# Editing a minibinder against a MaoC/PaaZ domain

An arginine stands on a β-strand, with a histidine two places before it and an isoleucine two places after. It puts a positive charge beside a greasy patch on our target, the MaoC/PaaZ C-terminal domain-containing protein from Frisingicoccus sp. Every structure here is computed, and every change in binding is a prediction rather than a measurement.

The target sequence, possibly one domain of the protein: MNDFKVPYEVGFTTHFSKTVSEADVYSFAGISGDMNRAHLNDQYMKTTDIGQRVAHGMLTLSIASAAETALLDAKFQEMEEAGISYLSAGYEHVRFIKPVLFGDTLNVSYELTDVNHETKKTIGRLTVVNQRDEVVCIGDHILKFFLKTK

The starting minibinder, 73 residues long: LYEELKAAAKRVAKLAKEQREAAQAANGGQKPILQTPPNSPLVRAVDELFRLIDKAIDDGDDDSLRRLWLNYN

The predicted pose of the binder on its target:
């Protein structure tokens, strides 16, 4: 007999949308320390096949994580009442596909693909698509749930 | 392999848009939260895209990967 049930079912899905600004990219470079010329040097990038600066893949993934937060927020009160807490346990399979350009709007979907009530683990699928209907990122995210000790 | 990759990526994007729009309609546009049946069409399409990308990497098919990354075809 389980001590608690994970309060989600397979197929539970959240969405999030954000436009990536130049300021976002500069801030992320400062926070991360990733000063690669691909993100910062427009003159250099004009010499490449892409032709312009691109956002960090990790910035895209960080934006995608907001849909994970939306999922957790949807059941926050239920979890507080049941004494359930959670941690992000990481990512297993992330692919950056098309470059994210400055000014692109990212539309994030986060859909639970597995819910294990014995191990208290969920797997969620991230799918990130831009305003041109191009996939820019896909990945799997893991949540782990616990009973609070106090 | 590029043509398969392109078709798979386009199917993912289309299904993601449809799911987002369905969620908006269901919630009156406020908070797009949706409960889908298990193993949605989007999840299956992304599984296929993962498989094709991994195949291109494993096979060293740099041309297909470059074309996917650079082209808006």
């Amino acid at each position: 007999m389980n001590d608690f049930k994970v309060p989600y079912e397979v197929g539970f899905t959240t969405h999030f949308s954000k436009t990536v600004s130049e300021a976002d990219v500069y801030s992320f470079a400062g926070i991360s320390g990733d000063m690669n010329r691909a993100h910062l040097n427009d003159q250099y990038m004009k010499t490449t096949d892409i032709g312009q600066r691109v956002a960090h893949g990790m910035l895209t993934l960080s934006i995608a994580s907001a849909a994970e937060t939306a999922l957790l927020d949807a059941k926050f009160q239920e979890m507080e009442e049941a004494g359930i807490s959670y941690l992000s346990a990481g990512y297993e399979h992330v692919r950056f596909i098309k470059p994210v350009l400055f000014g692109d709007t990212l539309n994030v979907s986060y859909e639970l693909t597995d819910v294990n009530h014995e191990t208290k683990k969920t797997i969620g699928r991230l799918t990130v698509v831009n305003q041109r209907d191009e996939v820019v990122c896909i990945g799997d995210h893991i949540l782990k749930f616990f009973l609070k000790t106090k | 392999l590029y043509e398969e990759l392109k078709a798979a990526a386009k199917r993912v994007a289309k299904l993601a848009k449809e799911q987002r729009e369905a969620a908006q309609a269901a919630n009156g546009g406020q908070k797009p939260i949706l409960q889908t049946p298990p193993n949605s069409p989007l999840v299956r399409a992304v599984d296929e895209l993962f498989r094709l990308i991994d195949k291109a990497i494993d096979d060293g098919d740099d041309d297909s990967l470059r074309r996917l990354w650079l082209n808006y075809n």

The binder has three helices and a short strand, which pairs with the target's strand from G11 to H15. Its second helix lies across that arginine, target R95. Each step makes substitutions in the binder and is compared with the parent, the best design up to that point.

## Step 1: L42I and Y72H

What do L42I in helix 2 and Y72H near the C-terminus do?

Prediction: The pair is harmless, but no improvement. I42 settles against target T127, which leucine only grazes, while the smaller H72 gives up most of tyrosine's contact with target K98 and E134. The effects may cancel, and the parent stays.

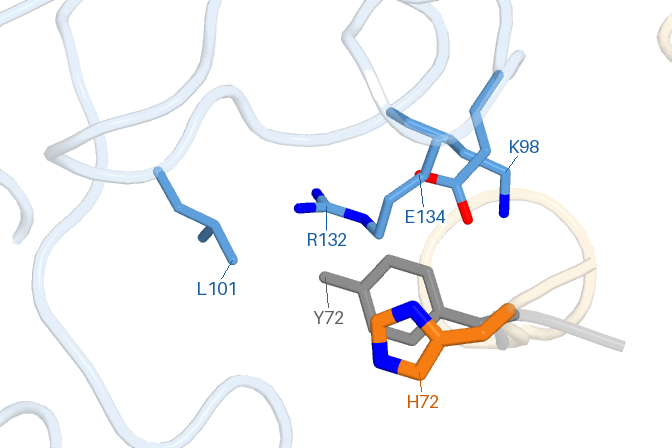
Y72H beside target K98 and E134, with the old side chain in gray, the new one in orange and target residues in blue. In every panel, a dashed line is a polar contact in that particular model; the discussion ignores those that don't recur across predictions.

## Step 2: A9K and L42A

How does the binder take A9K in helix 1 with L42A in helix 2?

Prediction: There is a large predicted loss. K9 only brushes target I97 and V135, A42 loses leucine's faint touch on target S109 and T127, and binder Q19 drops its hydrogen bond to target H15. These modest changes do not explain so steep a fall.

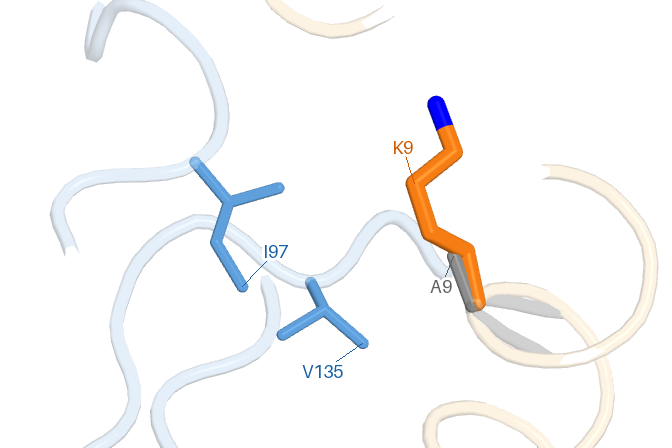
A9K near target I97 and V135.

## Step 3: F50P and I53Q

What follows from F50P and I53Q, both in helix 2?

Prediction: The effect is negative. F50 spreads over target H93, R95, R125, I138 and G139, whereas proline reaches only R95 and I138 and may strain the helix. Q53 hydrogen-bonds to target R95 but gives up isoleucine's nonpolar contact with target I97. Binder D54 also loses its bond to target H93.

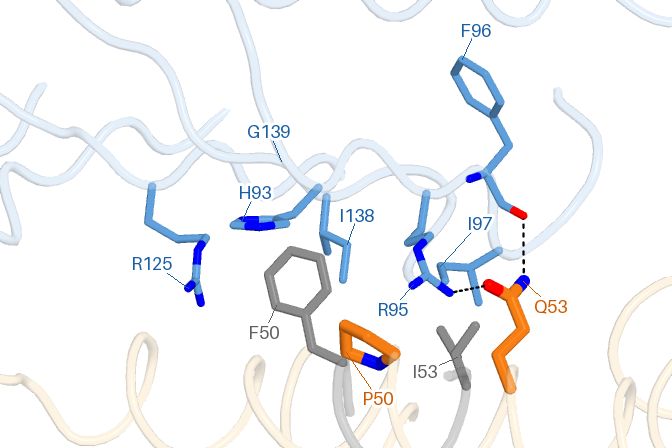
F50P and I53Q among target H93, R95, I97, R125 and I138.

## Step 4: K17E, I53A and Y72F

Where do K17E, I53A and Y72F leave the design?

Prediction: It is expected to be a weaker binder. E17, in helix 1, brings a negative charge close to target D133. A53 is too short to cover target R95 and I97, and F72 keeps target E134 but lets go of K98. Any of these could contribute.

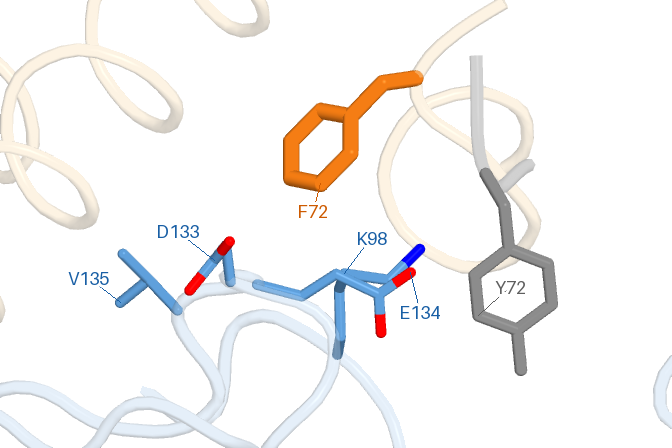
Y72F near target K98 and E134, with the old binder laid onto the new pose.

## Step 5: I33V and F50N

What about I33V in the strand with F50N in helix 2?

Prediction: Binding is about unchanged, and the parent stays. V33 rests on target F12 as isoleucine does. N50 trades the ring's broad contact for hydrogen bonds to target R95, which may compensate. An aromatic ring is apparently not essential here.

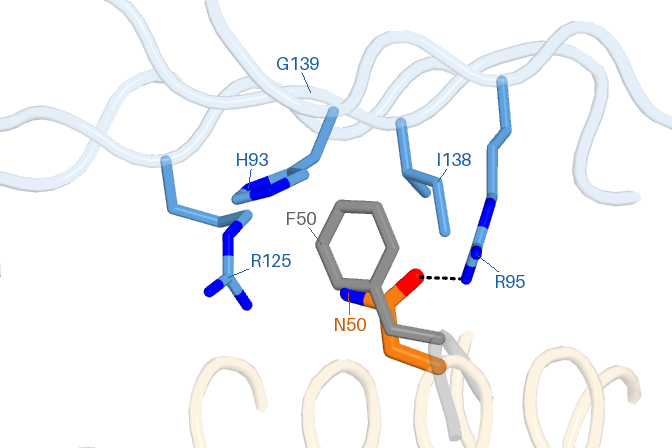
F50N with target H93, R95, R125 and I138.

## Step 6: A9E and A16F

Do A9E and A16F, both in helix 1, shift the balance?

Prediction: The effect is neutral, so neither is kept. E9 forms a salt bridge with target K98 and a hydrogen bond to the backbone of target V135. F16 covers target N107 to S109, T127 and V129, far more than alanine reaches. Binder Y72 loses target E134, but the contacts leave it unclear why so much added surface brings no gain.

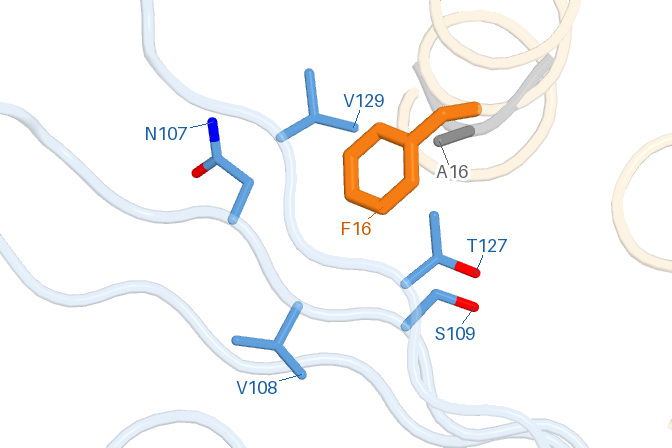
A16F against target N107, S109, T127 and V129.

## Step 7: Q19M and L68F

How do Q19M in helix 1 and L68F in helix 3 fare?

Prediction: They are harmful together. The amide of Q19 hydrogen-bonds to target H15 and E111, and methionine cannot replace those bonds. Since F68 meets target I97 just as leucine does, the lost polar contacts are the likelier cause.

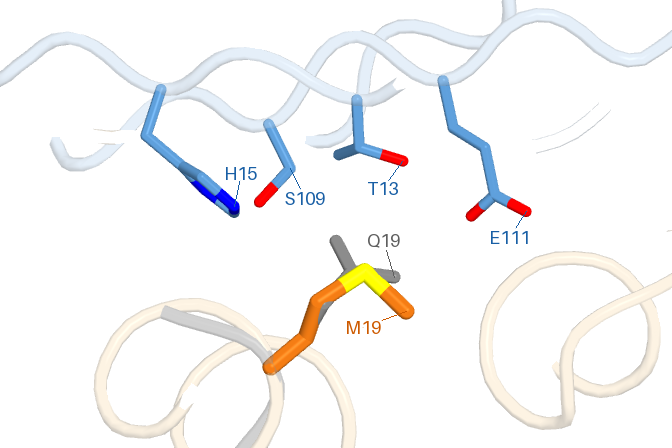
Q19M near target T13, H15 and E111.

## Step 8: R20M and W69I

What comes of R20M in helix 1 and W69I in helix 3?

Prediction: Little changes, and the parent is retained. M20 lies along target H15 and N107 as arginine does, suggesting that the charge matters little. W69 leans on target I97 and bonds to its backbone; I69 instead touches target P99 and bonds to K98 through its own backbone.

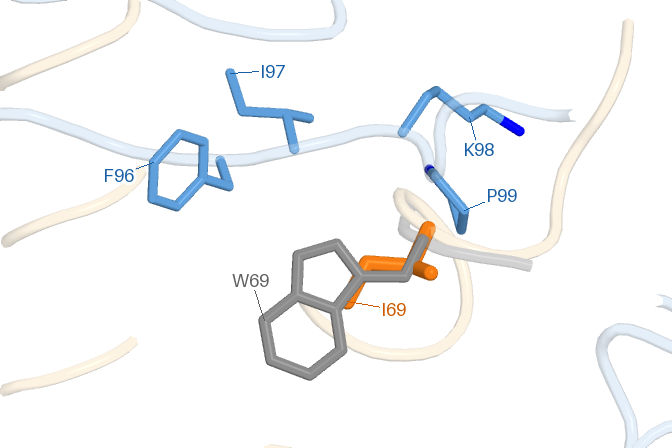
W69I beside target I97, K98 and P99.

## Step 9: A13Y, F50I and L70M

What happens with A13Y, F50I and L70M, one in each helix?

Prediction: The result is a much weaker binder. Y13 keeps alanine's partners, target V129 and D133, and adds a hydrogen bond to D133. M70 stays on target D49 and I50. Binder I50, however, retains only target I138, with none of asparagine's bonds to target R95. That may be costly, though crowding by Y13 could also contribute.

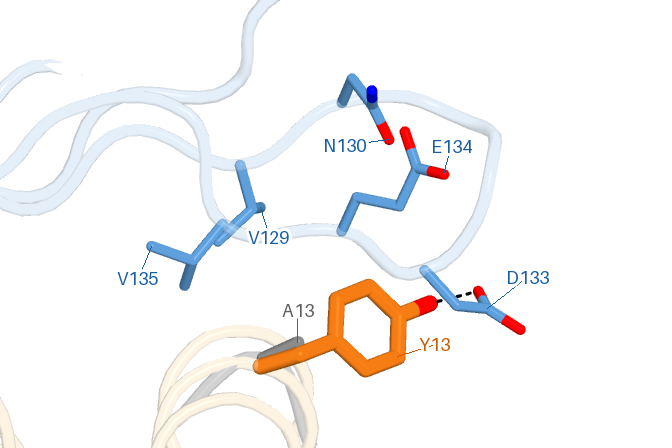
A13Y beside target V129 and D133.

## Step 10: V12L and N71F

How does V12L in helix 1 combine with N71F in the tail?

Prediction: The outcome is a loss. L12 keeps target V135 and extends to T127, while F71, like asparagine, only skims target K98. The contacts offer no clear explanation.

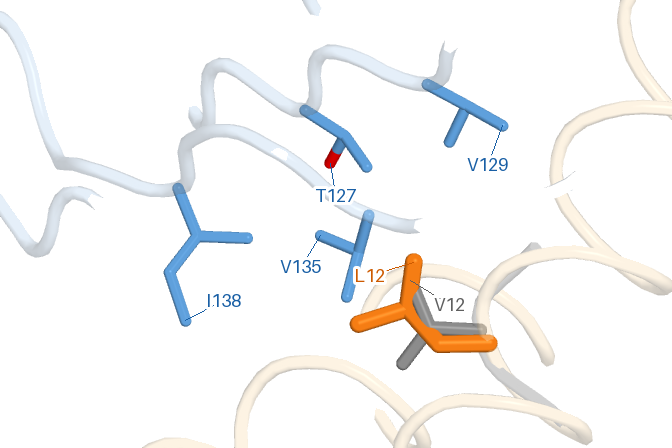
V12L near target T127 and V135.

## Step 11: V12L and Q35W

And V12L paired with Q35W in the strand?

Prediction: The effect is negative. L12 again reaches target T127. W35 preserves the hydrogen bond to the backbone of target V10 and the contact with F12, and adds G11. Both designs carrying V12L fall behind, hinting that leucine is too bulky, although it is never tested alone.

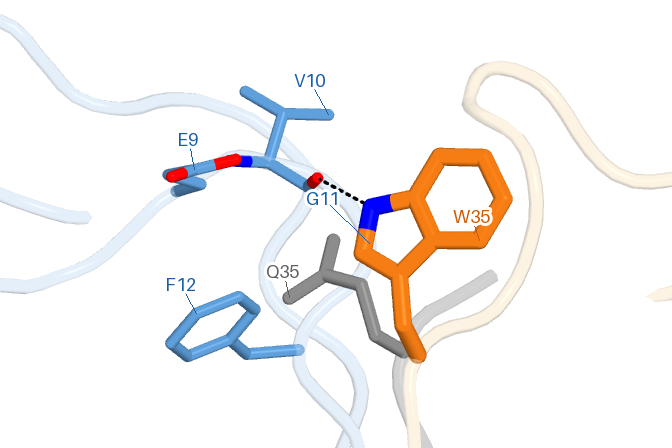
Q35W beside target V10, G11 and F12.

## Step 12: A13E and T36V

What is the effect of A13E in helix 1 and T36V just past the strand?

Prediction: Binding weakens. E13 leaves target V129 and bonds to the backbone of V135, placing its charge by the acidic target D133 and E134. V36 keeps the backbone pairing with target G11 but lacks the hydroxyl that bonds to G11 and E111. Both substitutions plausibly put unsuitable chemistry beside acidic groups.

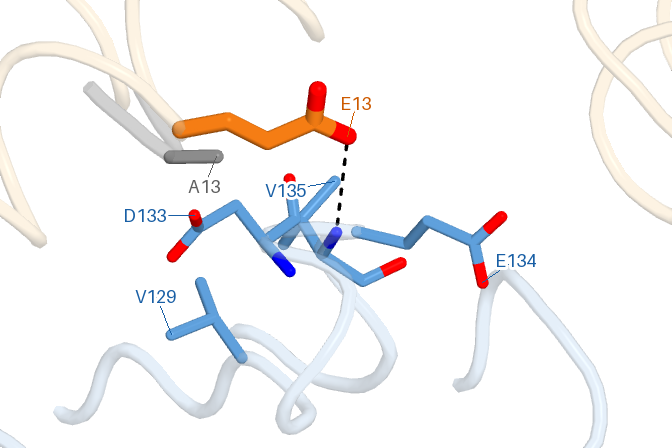
A13E near target V129, D133, E134 and V135.

## Step 13: L34G and L70F

What do L34G in the strand and L70F in helix 3 bring?

Prediction: They bring a gain, and this design becomes the parent. G34 keeps the backbone pairing with target T13 and adds another hydrogen bond to it, perhaps because glycine lets the strand adjust. F70 drops target D49 but stays on target I50, a natural partner for a nonpolar ring. Binder Q19 loses its bond to target H15, evidently an affordable price. Neither substitution can take sole credit.

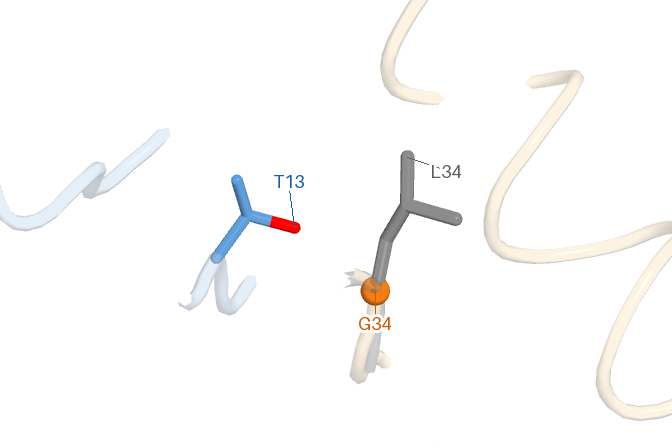
L34G beside target T13.

## Step 14: L1M, K31F and W69Y

How does the new parent respond to L1M, K31F and W69Y?

Prediction: The trio is helpful, and all three are carried forward. In the loop before the strand, K31 has no lasting contact, but F31 nestles against target F16, A66 and A70. Position 1 stays off the target, and Y69 rests on target I97 as tryptophan does. The newly covered hydrophobic patch is the likeliest source of the gain, though K31F is not isolated.

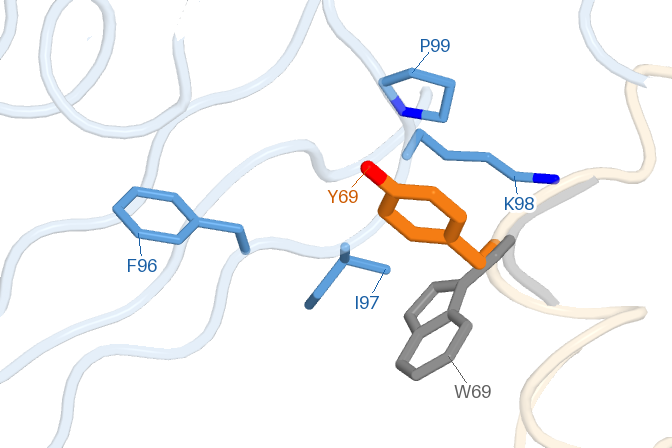
W69Y near target F96, I97, K98 and P99.

## Step 15: G28P, Q30P and V43T

What about G28P and Q30P in that loop, with V43T in helix 2?

Prediction: The effect is neutral, and the parent stands. P28 stays clear of the target, and P30 loosens glutamine's contact with target F16. T43 keeps target T113 and the backbone bond to R125, while turning the contact with target E111 into a hydrogen bond.

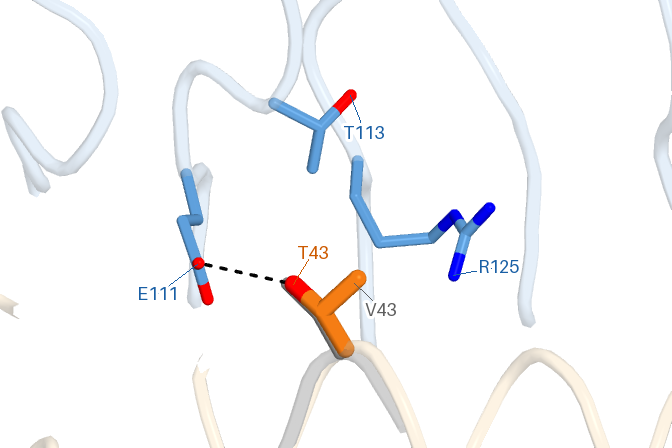
V43T among target E111, T113 and R125.

## Step 16: T36S, V43S and Y69F

Do T36S, V43S and Y69F make a difference?

Prediction: They are harmless, but are not adopted. S36 keeps only the backbone pairing with target G11, so threonine's side-chain bonds look dispensable here. S43 gives up target E111 and T113 for an extra hydrogen bond to R125. F69 still covers target I97, suggesting little role for tyrosine's hydroxyl.

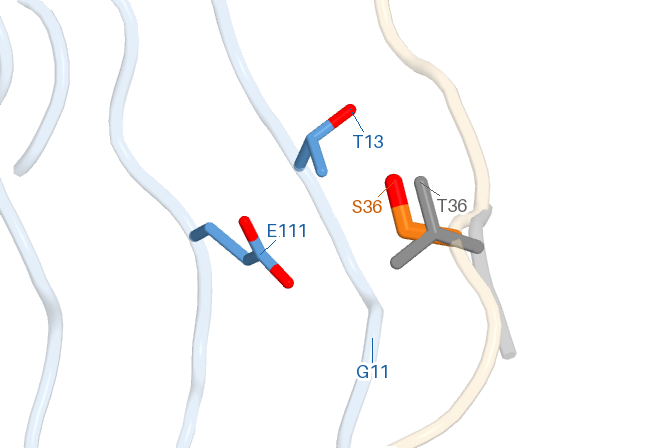
T36S near target G11, T13 and E111.

## Step 17: G28P and Q30P

What do G28P and Q30P do on their own?

Prediction: Binding holds level, and the parent stays. P28 again lies off the target, P30 only brushes target H15 and F16, and binder A23 picks up H15. Comparison with step 15 suggests that V43T is roughly neutral too.

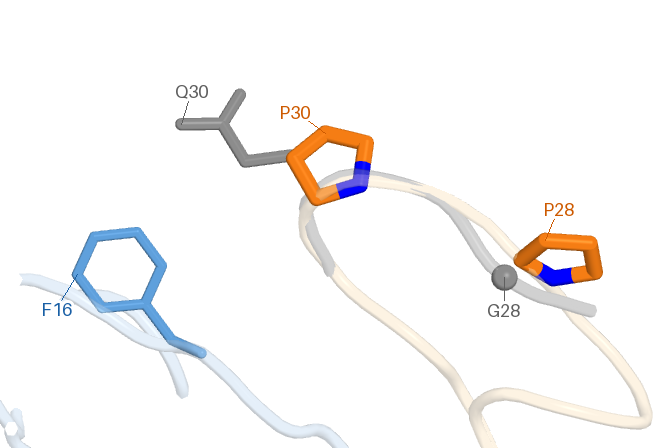
Q30P and G28P with target F16.

## What this target wants

The best design comes from step 14 and carries L1M, K31F, L34G, W69Y and L70F. It is expected to be a much stronger binder than the start, and its interface is modelled with confidence.

Its sequence: MYEELKAAAKRVAKLAKEQREAAQAANGGQFPIGQTPPNSPLVRAVDELFRLIDKAIDDGDDDSLRRLYFNYN

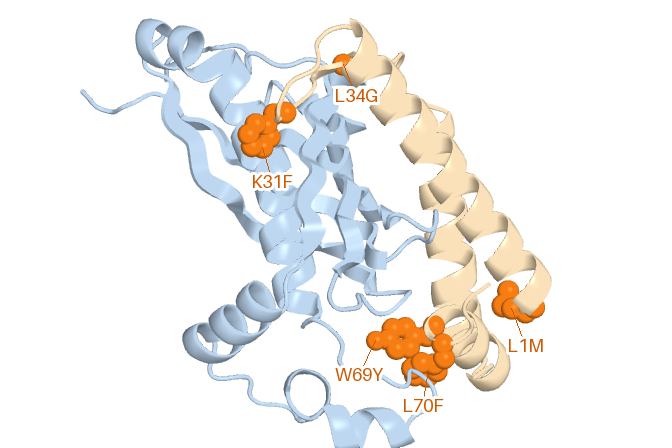
The final complex, with the target in pale blue, the binder in pale orange and side chains that differ from the start as orange spheres.

The predictions favor backbone pairing from binder positions 32 to 36 along the target's G11 to H15 strand, with glycine at 34 and an aromatic ring at 31 covering target F16, A66 and A70. Polar side chains at binder 19 and 40 suit target E111, and either threonine or serine serves at 36.

In helix 2, the favored design sets D47 and D54 against target R125 and R95. Position 50 does best with either a broad ring or an amide that bonds to R95. Target I97 is covered by nonpolar side chains at binder 53, 68 and 69, and target I50 by phenylalanine at 70.

The warnings are less certain, because the substitutions come in groups. The predictions favor keeping binder V12 and A13 small and avoiding added negative charge near target D133. They also lean against lysine at 9, methionine at 19, valine at 36, alanine at 42, proline or isoleucine at 50, and a polar or tiny side chain at 53. Extra contact alone does not reliably bring a predicted gain.